# Tuning a minibinder against a bacterial MOSC domain protein

The binder covers a mixed surface on its target, a bacterial MOSC domain-containing protein: an exposed stretch of backbone, a partly nonpolar helix face, and a rim of charged and aromatic side chains. Every structure and change in binding described here comes from computation, not experiment.

Target sequence: MIKAIFTAPKRRAPQQQHTEVTLHADRGIVGDRNYDRQQYPGQNITFVESEEIAAFNQRFGQSIPWHATRRNVITQGVRLNALEGQRFAIGDVLFEGVELCEPCKLLGDDLAGDGLSSAEVVKAFVSRGGLRARILNDGEIREGMSVARLPEQVSDR

Starting binder sequence: MSEEAEEKLDEYREEVKEFVNDFEVEDDDERVTLYLKLKASKKDEVSDEMLELVMDRFADIFEDDEDFGNEVTASFKKDEETNKLIIVIKAYR

Predicted complex (target, then binder):
């Protein structure tokens, strides 16, 4: 289920939360800093599990909000790592999981503090930082929508 | 990669030599990927100081390059043949 959706209009701009966003195939979220900036489809939209953020907060005694991860879509009840290389749907929009959204140096630097180093943050989010996905068709997604994994299909009738 | 980036990479190769057996570079239109083949077999053997050094150095290579975003990511994978760790560093264009 989608719990929250965030965009930023520019690099390092504050994150903005949306109830609903418009997606363009292979281009990204309309109004987001990564819209149309990437040649590689795996950088269109990013997802992170709220459970991984909660586990980080619990393990390190932190209270970071969801948007501090700078991912677009916050999910609950979805094993995002299992969607790497898989197709999935949110409403009428189809996606393909391209690669894990591994932590960057900026994430480490932003979350460091209170006895927690940048390297510790990076290590904590390796393989736990979510998923980069490709948007396969135009449409809209909204808070509360379910994430449905699609079986591998051979649709050649 | 630019010629300047390759020179920095060669310089940093020597600096991390104590921790890294070898590394490989993949350079394409979307990104540069560095595979650092470690001497270590487990994540616990990779110190925070070593990871910070590696990230700082390889982020520095791309910091002033207009062709890259300013994000450099790190991940781990395991070489199934040797059971050694590989740090995978990606710099996206």
């Amino acid at each position: 289920m989608i719990k929250a959706i965030f965009t930023a209009p520019k690099r390092r701009a504050p994150q903005q939360q949306h109830t609903e966003v418009t997606l363009h195939a292979d281009r990204g979220i309309v109004g987001d800093r990564n819209y149309d900036r990437q040649q590689y489809p795996g950088q269109n939209i990013t997802f992170v599990e709220s459970e991984e953020i909660a586990a980080f907060n619990q393990r390190f005694g932190q209270s970071i909000p969801w948007h501090a991860t700078r991912r677009n879509v916050i999910t609950q009840g979805v094993r995002l790592n299992a969607l790497e290389g898989q197709r999935f749907a949110i409403g009428d929009v189809l996606f393909e999981g391209v690669e894990l959204c591994e932590p960057c140096k900026l994430l480490g630097d932003d979350l460091a503090g209170d006895g927690l180093s940048s390297a510790e943050v990076v290590k904590a989010f390796v393989s736990r930082g979510g998923l980069r996905a490709r948007i396969l068709n135009d449409g809209e997604i909204r808070e509360g929508m379910s994430v449905a994994r699609l079986p591998e299909q051979v649709s050649d009738r | 990669m630019s010629e300047e980036a390759e020179e920095k990479l060669d310089e940093y190769r020597e600096e991390v030599k104590e921790f890294v057996n070898d590394f490989e570079v993949e350079d394409d239109d979307e990104r540069v990927t560095l595979y650092l083949k470690l001497k270590a077999s487990k994540k616990d053997e990779v110190s925070d100081e070593m990871l910070e050094l590696v990230m700082d150095r390889f982020a520095d290579i791309f910091e002033d390059d207009e062709d890259f975003g300013n994000e450099v990511t790190a991940s781990f994978k395991k070489d199934e043949e040797t059971n050694k760790l590989i740090i995978v560093i990606k710099a996206y264009r």

Binder strand 3 pairs with the target backbone, Val72 hydrogen bonding to target Lys105 and Ala74 to target Pro103. Binder helix 2 lies against target Lys105, Ala119, Val122 and Lys123, while strands 2 and 4 reach target Glu99. Mutations are always in the binder. Each variant is compared with the reference, the best design so far, which is initially the starting binder.

1. R31F+T73I changes Arg31 in strand 2, salt-bridged to target Glu99, and Thr73 in strand 3, which rests on target Glu102 and Cys104. Computed binding goes down sharply, and no reliable complex emerges. Both mutations put nonpolar groups near target carboxylates, a possible cost, but their effects cannot be separated.

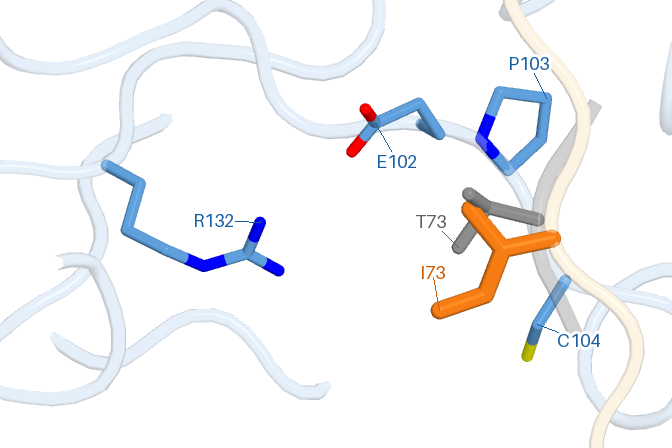
T73I beside target Glu102, Pro103, Cys104 and Arg132, with the old side chain gray, the new one orange and target residues blue. These views use one predicted model apiece and draw its polar contacts as dashes; some don't hold up in repeat predictions, and the text doesn't count them.

2. E30M+L34G+D56S alters loop residue Glu30, lying against target Tyr40; Leu34 in strand 2, without lasting target contact; and Asp56 in helix 2, salt-bridged to target Lys105. The combination is predicted to strengthen binding and becomes the reference. Met30 stays on Tyr40, Gly34 remains out of contact, and Ser56 only grazes Lys105. Binder Met55 gains target Val122, while Asn70 loses its hydrogen bond to target Arg11. Added nonpolar contact may outweigh the lost polar interactions.

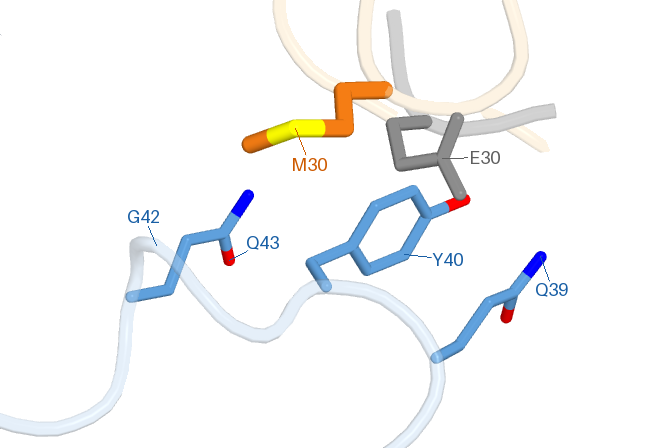
E30M with target Gln39, Tyr40, Gly42 and Gln43.

3. In D48S+E52L+R93W, Asp48 of helix 2 gives up a carboxylate that hydrogen bonds to target Ser117 and pairs with Lys123, though close to Glu120. Glu52 sits near the like-charged target Asp109, and terminal Arg93 rests on target Tyr40. The variant is predicted to be strongly deleterious, with no dependable placement. Losing the polar contacts of Asp48 may cost more than relieving repulsion gains.

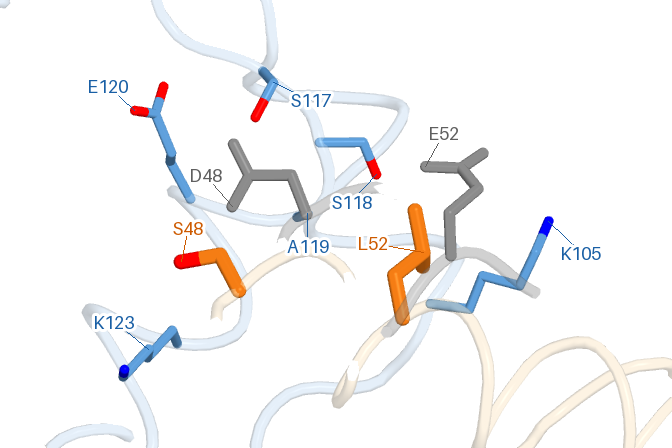
D48S and E52L near target Lys105, Ser117, Ala119, Glu120 and Lys123.

4. E71Q+S75L+R93Y changes two strand 3 residues, Glu71, salt-bridged to target Arg132, and Ser75, against target Glu102, along with Arg93 on target Tyr40. Predicted binding falls steeply and the binder's position becomes uncertain. Glutamine cannot keep the charge pair, and leucine may crowd Glu102.

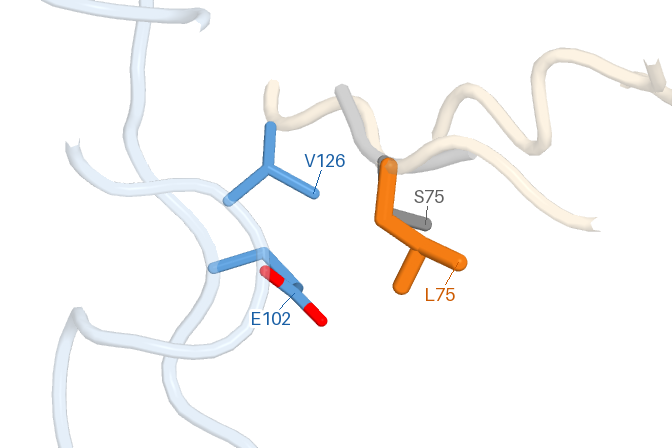
S75L, laid onto the reference pose, with target Glu102 and Val126.

5. L51Y+M55G acts on helix 2, where Leu51 contacts target Ala119, Val122 and Lys123, and Met55 contacts target Lys105 and Val122. The pair is predicted to weaken binding greatly, leaving no trustworthy complex. Tyrosine may be too large for its site, while glycine removes a nonpolar side chain and tends to destabilize helices.

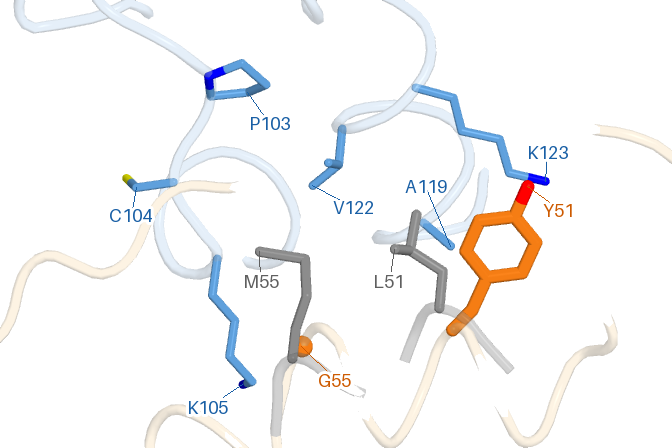
L51Y and M55G, laid onto the reference pose, with target Lys105, Ala119, Val122 and Lys123.

6. R31K+L51V makes conservative swaps at Arg31, paired with target Glu99, and Leu51, against target Ala119, Val122 and Lys123. Computed binding goes down. Lys31 makes no lasting contact, and Val51 keeps Ala119 and Lys123 but misses Val122. Both replacements retain their chemical class with less reach, which may explain the decline.

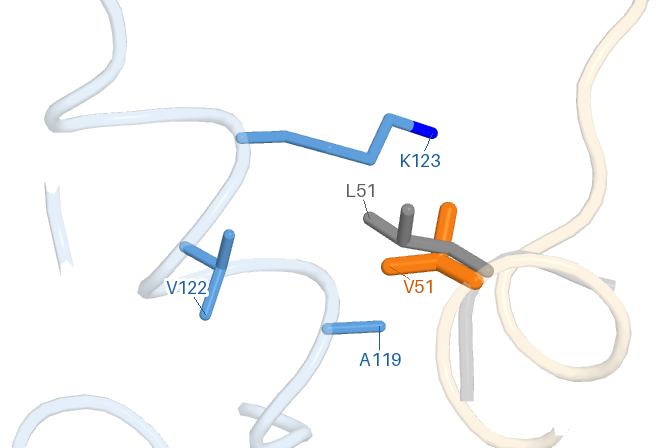
L51V facing target Ala119, Val122 and Lys123.

7. M55F+A74L+S75G changes Met55, on target Lys105 and Val122; Ala74, backbone-bonded to target Pro103; and Ser75, against target Glu102. This set is predicted to be beneficial and is carried forward. Phe55 adds target Cys104 to its contacts, and Leu74 keeps the backbone bond while reaching Val122. Gly75 only brushes Glu102 and Val126, and binder Leu51 loses Val122. The larger nonpolar side chains probably fill the space between the binder's helix and strand more completely.

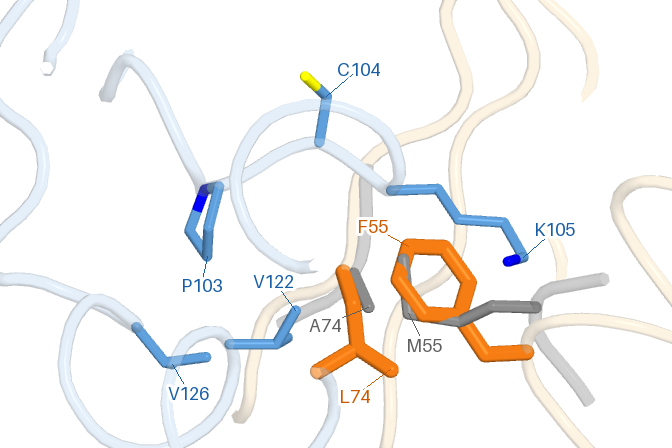
M55F and A74L around target Pro103, Cys104, Lys105, Val122 and Val126.

8. A40V+K43I+E52L involves two loop residues, Ala40, with no lasting target contact, and Lys43, which grazes target Lys123, plus Glu52, in light contact with target Lys105. The variant is predicted to weaken binding. Val40 stays out of contact, Ile43 settles on Lys123, Leu52 meets target Ala119, and binder Leu51 regains Val122. These added contacts do not explain the loss.

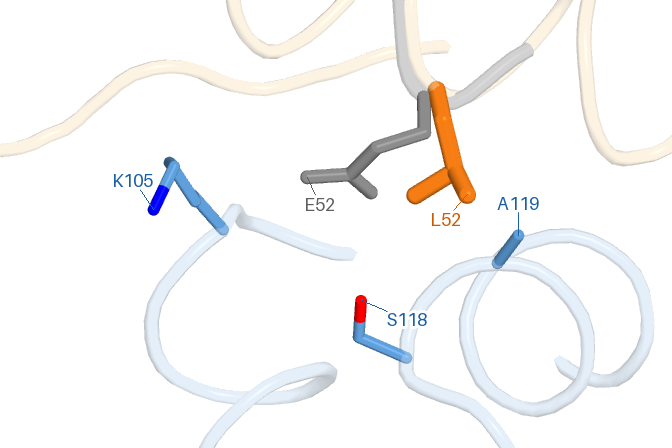
E52L with target Lys105, Ser118 and Ala119.

9. M30A+K43I shortens Met30, which lies on target Tyr40, and again replaces Lys43 at the edge of target Lys123. Computed binding goes up, making this the new reference. Ala30 still contacts Tyr40 and Ile43 rests on Lys123, although binder Arg31 loses its salt bridge to target Glu99. Isoleucine plausibly suits the hydrocarbon stem of Lys123 better than another positive charge does. If so, the loss in variant 8 more likely came from A40V or E52L.

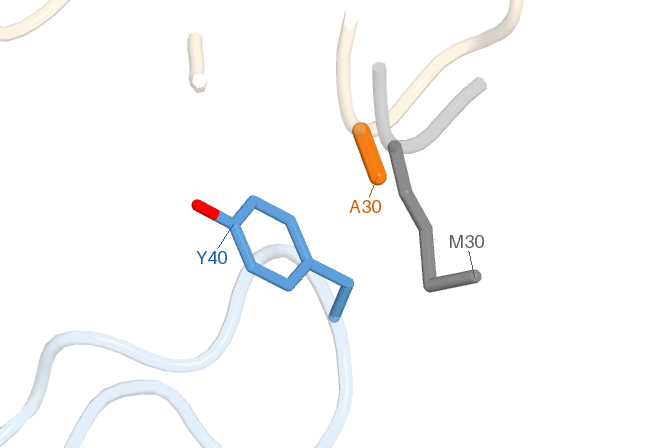
M30A beside target Tyr40.

10. S56Y+A59E enlarges two helix 2 residues that each skim target Lys105. The predicted effect is deleterious. Both new side chains lie against Lys105, Tyr56 hydrogen bonds to target Ser118, and binder Leu74 gains target Val126. However, binder Asp48 and Leu51 lose target Ala119, suggesting that extra bulk here unseats the earlier part of the helix.

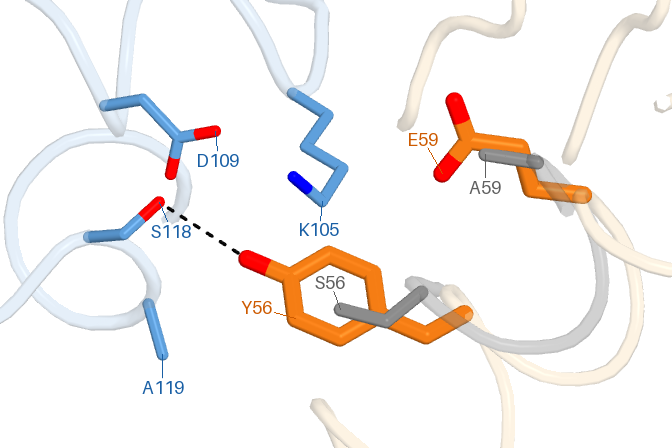
S56Y and A59E near target Lys105, Asp109, Ser118 and Ala119.

11. L51H+F55Y replaces Leu51, now on target Ala119, Val122 and Lys123, and Phe55, on target Cys104, Lys105 and Val122. Computed binding drops a long way. His51 loses Lys123, and Tyr55 hydrogen bonds to the Lys105 backbone while leaving Cys104 and Val122. Binder Val72 loses its own backbone bond to Lys105, and Thr73 loses Cys104. The new hydroxyl may compete with the strand pairing, so gaining a hydrogen bond need not help.

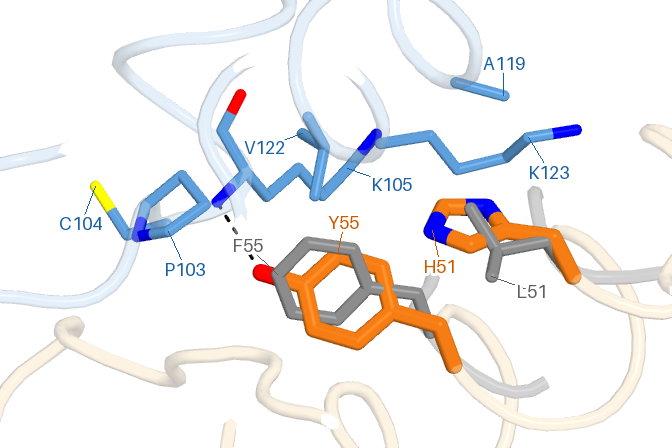
F55Y and L51H with target Cys104, Lys105, Ala119, Val122 and Lys123.

12. F76I+Y92V+R93W changes Phe76 in strand 3, on target Val126; Tyr92 in strand 4, which contacts target Tyr40 and hydrogen bonds to Glu99; and Arg93, now only grazing target Gln39 and Tyr40. A large loss of binding is predicted. Ile76 and Val92 keep Val126 and Tyr40 respectively, and Trp93 forms a backbone hydrogen bond with target Arg37. The bond to Glu99 disappears, however, and binder Thr73 leaves target Glu102. New contacts from binder Ala30 and Arg31 apparently do not compensate.

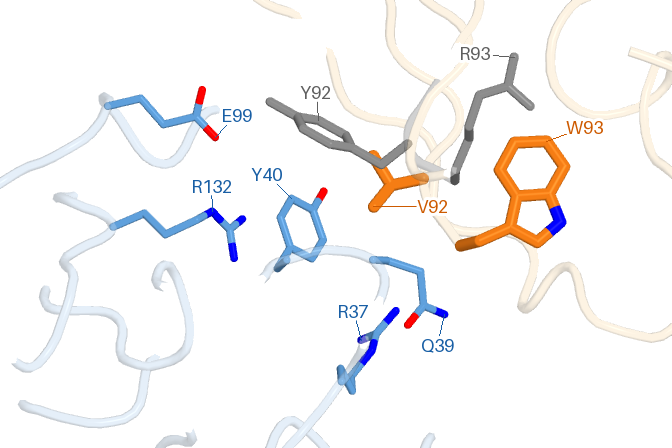
Y92V and R93W among target Arg37, Gln39, Tyr40, Glu99 and Arg132.

13. A30E+E52D+L74A restores the starting residues in place of Ala30, on target Tyr40, and Leu74, on target Val122 and backbone-bonded to Pro103. It also shortens Glu52, near target Asp109. Binding is predicted to weaken markedly. Glu30 contacts target Gln39 and Tyr40, and Asp52 just reaches target Ala119. Ala74 keeps the backbone bond but loses Val122, and binder Phe55 loses target Cys104. This fits the idea that Leu74 and Phe55 support each other, though L74A is not isolated.

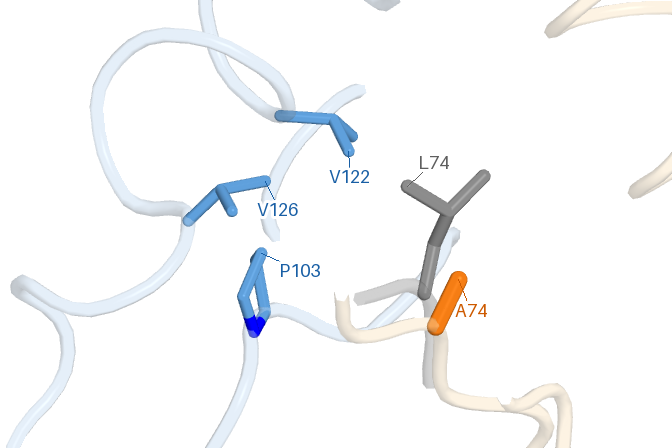
L74A with target Pro103, Val122 and Val126.

14. V46W+T73R+L74V alters loop residue Val46, which makes a backbone hydrogen bond with target Lys123; Thr73, across target Glu102, Pro103 and Cys104; and Leu74, on target Pro103 and Val122. The result is predicted to be highly deleterious, and no credible arrangement is found. Tryptophan and arginine may crowd their sites, while valine has less reach than leucine.

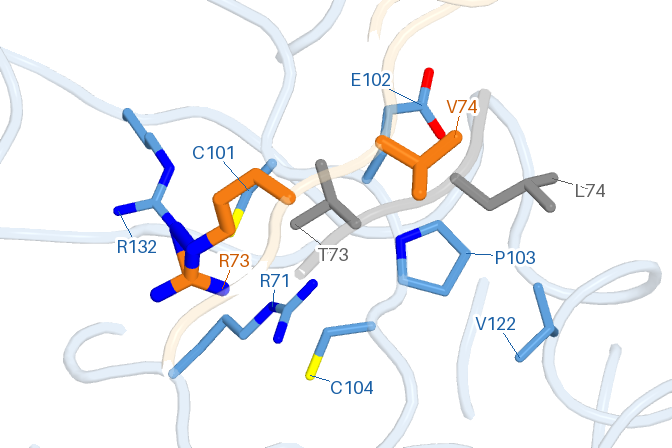
T73R and L74V near target Glu102, Pro103, Cys104, Val122 and Arg132.

15. R31Q+E71M+V72I changes Arg31, now at the fringe of target Tyr40 and Glu99; Glu71, paired with target Arg132; and Val72, backbone-bonded to target Lys105. Computed binding declines sharply. Ile72 preserves the backbone bond, but Gln31 and Met71 make only glancing contacts. Binder Ala30, Thr73 and Leu74 lose target Tyr40, Glu102 and Val122, respectively. As in variant 4, removing the charge opposite Arg132 is a plausible contributor.

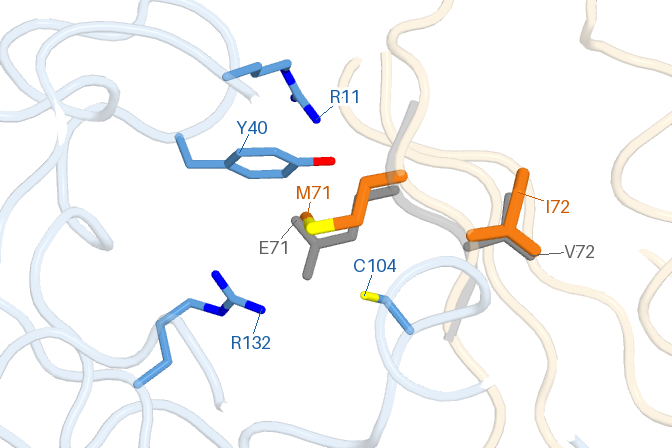
V72I and E71M with target Arg11, Tyr40, Cys104 and Arg132.

16. F55D+S56D+K90L replaces Phe55, on target Cys104, Lys105 and Val122; Ser56, skimming Lys105; and Lys90 in strand 4, salt-bridged to target Glu99. Much weaker binding is predicted, without a well-defined complex. The starting design accommodates Asp56, so a charge in the nonpolar site at 55 and the removal of Lys90 are likelier causes.

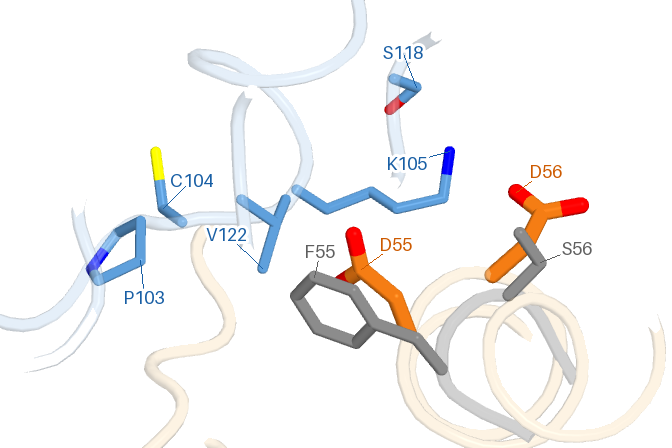
F55D and S56D, laid onto the reference pose, with target Cys104, Lys105, Ser118 and Val122.

17. A30P+T73F+R93V changes Ala30, on target Tyr40; Thr73, on target Glu102, Pro103 and Cys104; and Arg93, brushing target Gln39 and Tyr40. Computed binding goes down greatly and the binder shifts. Pro30 and Val93 make no lasting contact, while Phe73 keeps Glu102 and Cys104. Binder Leu74 now backbone-bonds to target Lys105, and Glu63 forms a salt bridge with it, but the Glu71 bridge to target Arg132 breaks. Phe55 loses Cys104 and Asp48 loses target Ala119. The bulky ring may push the strand out of register.

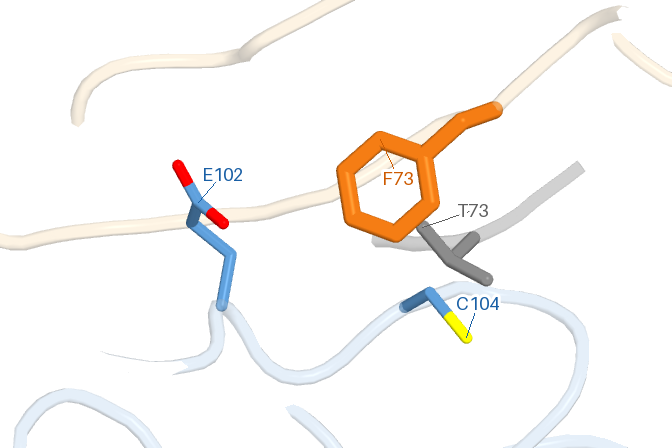
T73F beside target Glu102 and Cys104, with the old binder laid onto the new pose.

The best design overall is variant 9, which differs from the start by E30A+L34G+K43I+M55F+D56S+A74L+S75G. Its interface is modelled with confidence, and it is predicted to bind far more strongly than the starting binder.

Final binder sequence: MSEEAEEKLDEYREEVKEFVNDFEVEDDDARVTGYLKLKASKIDEVSDEMLELVFSRFADIFEDDEDFGNEVTLGFKKDEETNKLIIVIKAYR

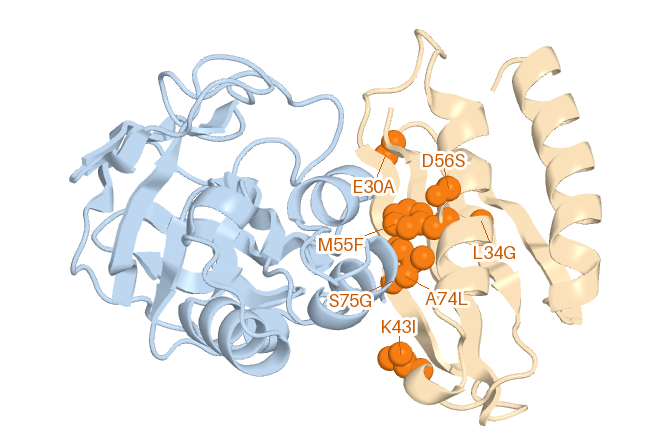
The final complex, with the target pale blue, the binder pale orange and side chains that differ from the start as orange spheres.

Because every variant combines mutations, preferences at single positions remain inferences. The predictions favor keeping binder residues 72 and 74 paired with the backbone of target Lys105 and Pro103, with a compact threonine at 73. Beside this pairing, they favor nonpolar side chains: Leu51, Phe55 and Leu74 around target Val122, Phe76 on target Val126, and Ile43 along target Lys123. Small residues suffice at binder positions 30, 56 and 75.

At the rim, the predictions favor complementary polar groups: binder Asp48 opposite target Lys123, Glu71 opposite target Arg132, and Lys90 and Tyr92 at target Glu99. They argue against polar or smaller residues at 51 and 55, shortening Leu74, enlarging 73, adding bulk at 56 and 59 together, and accepting new peripheral contacts at the expense of the strand pairing or the seating of helix 2.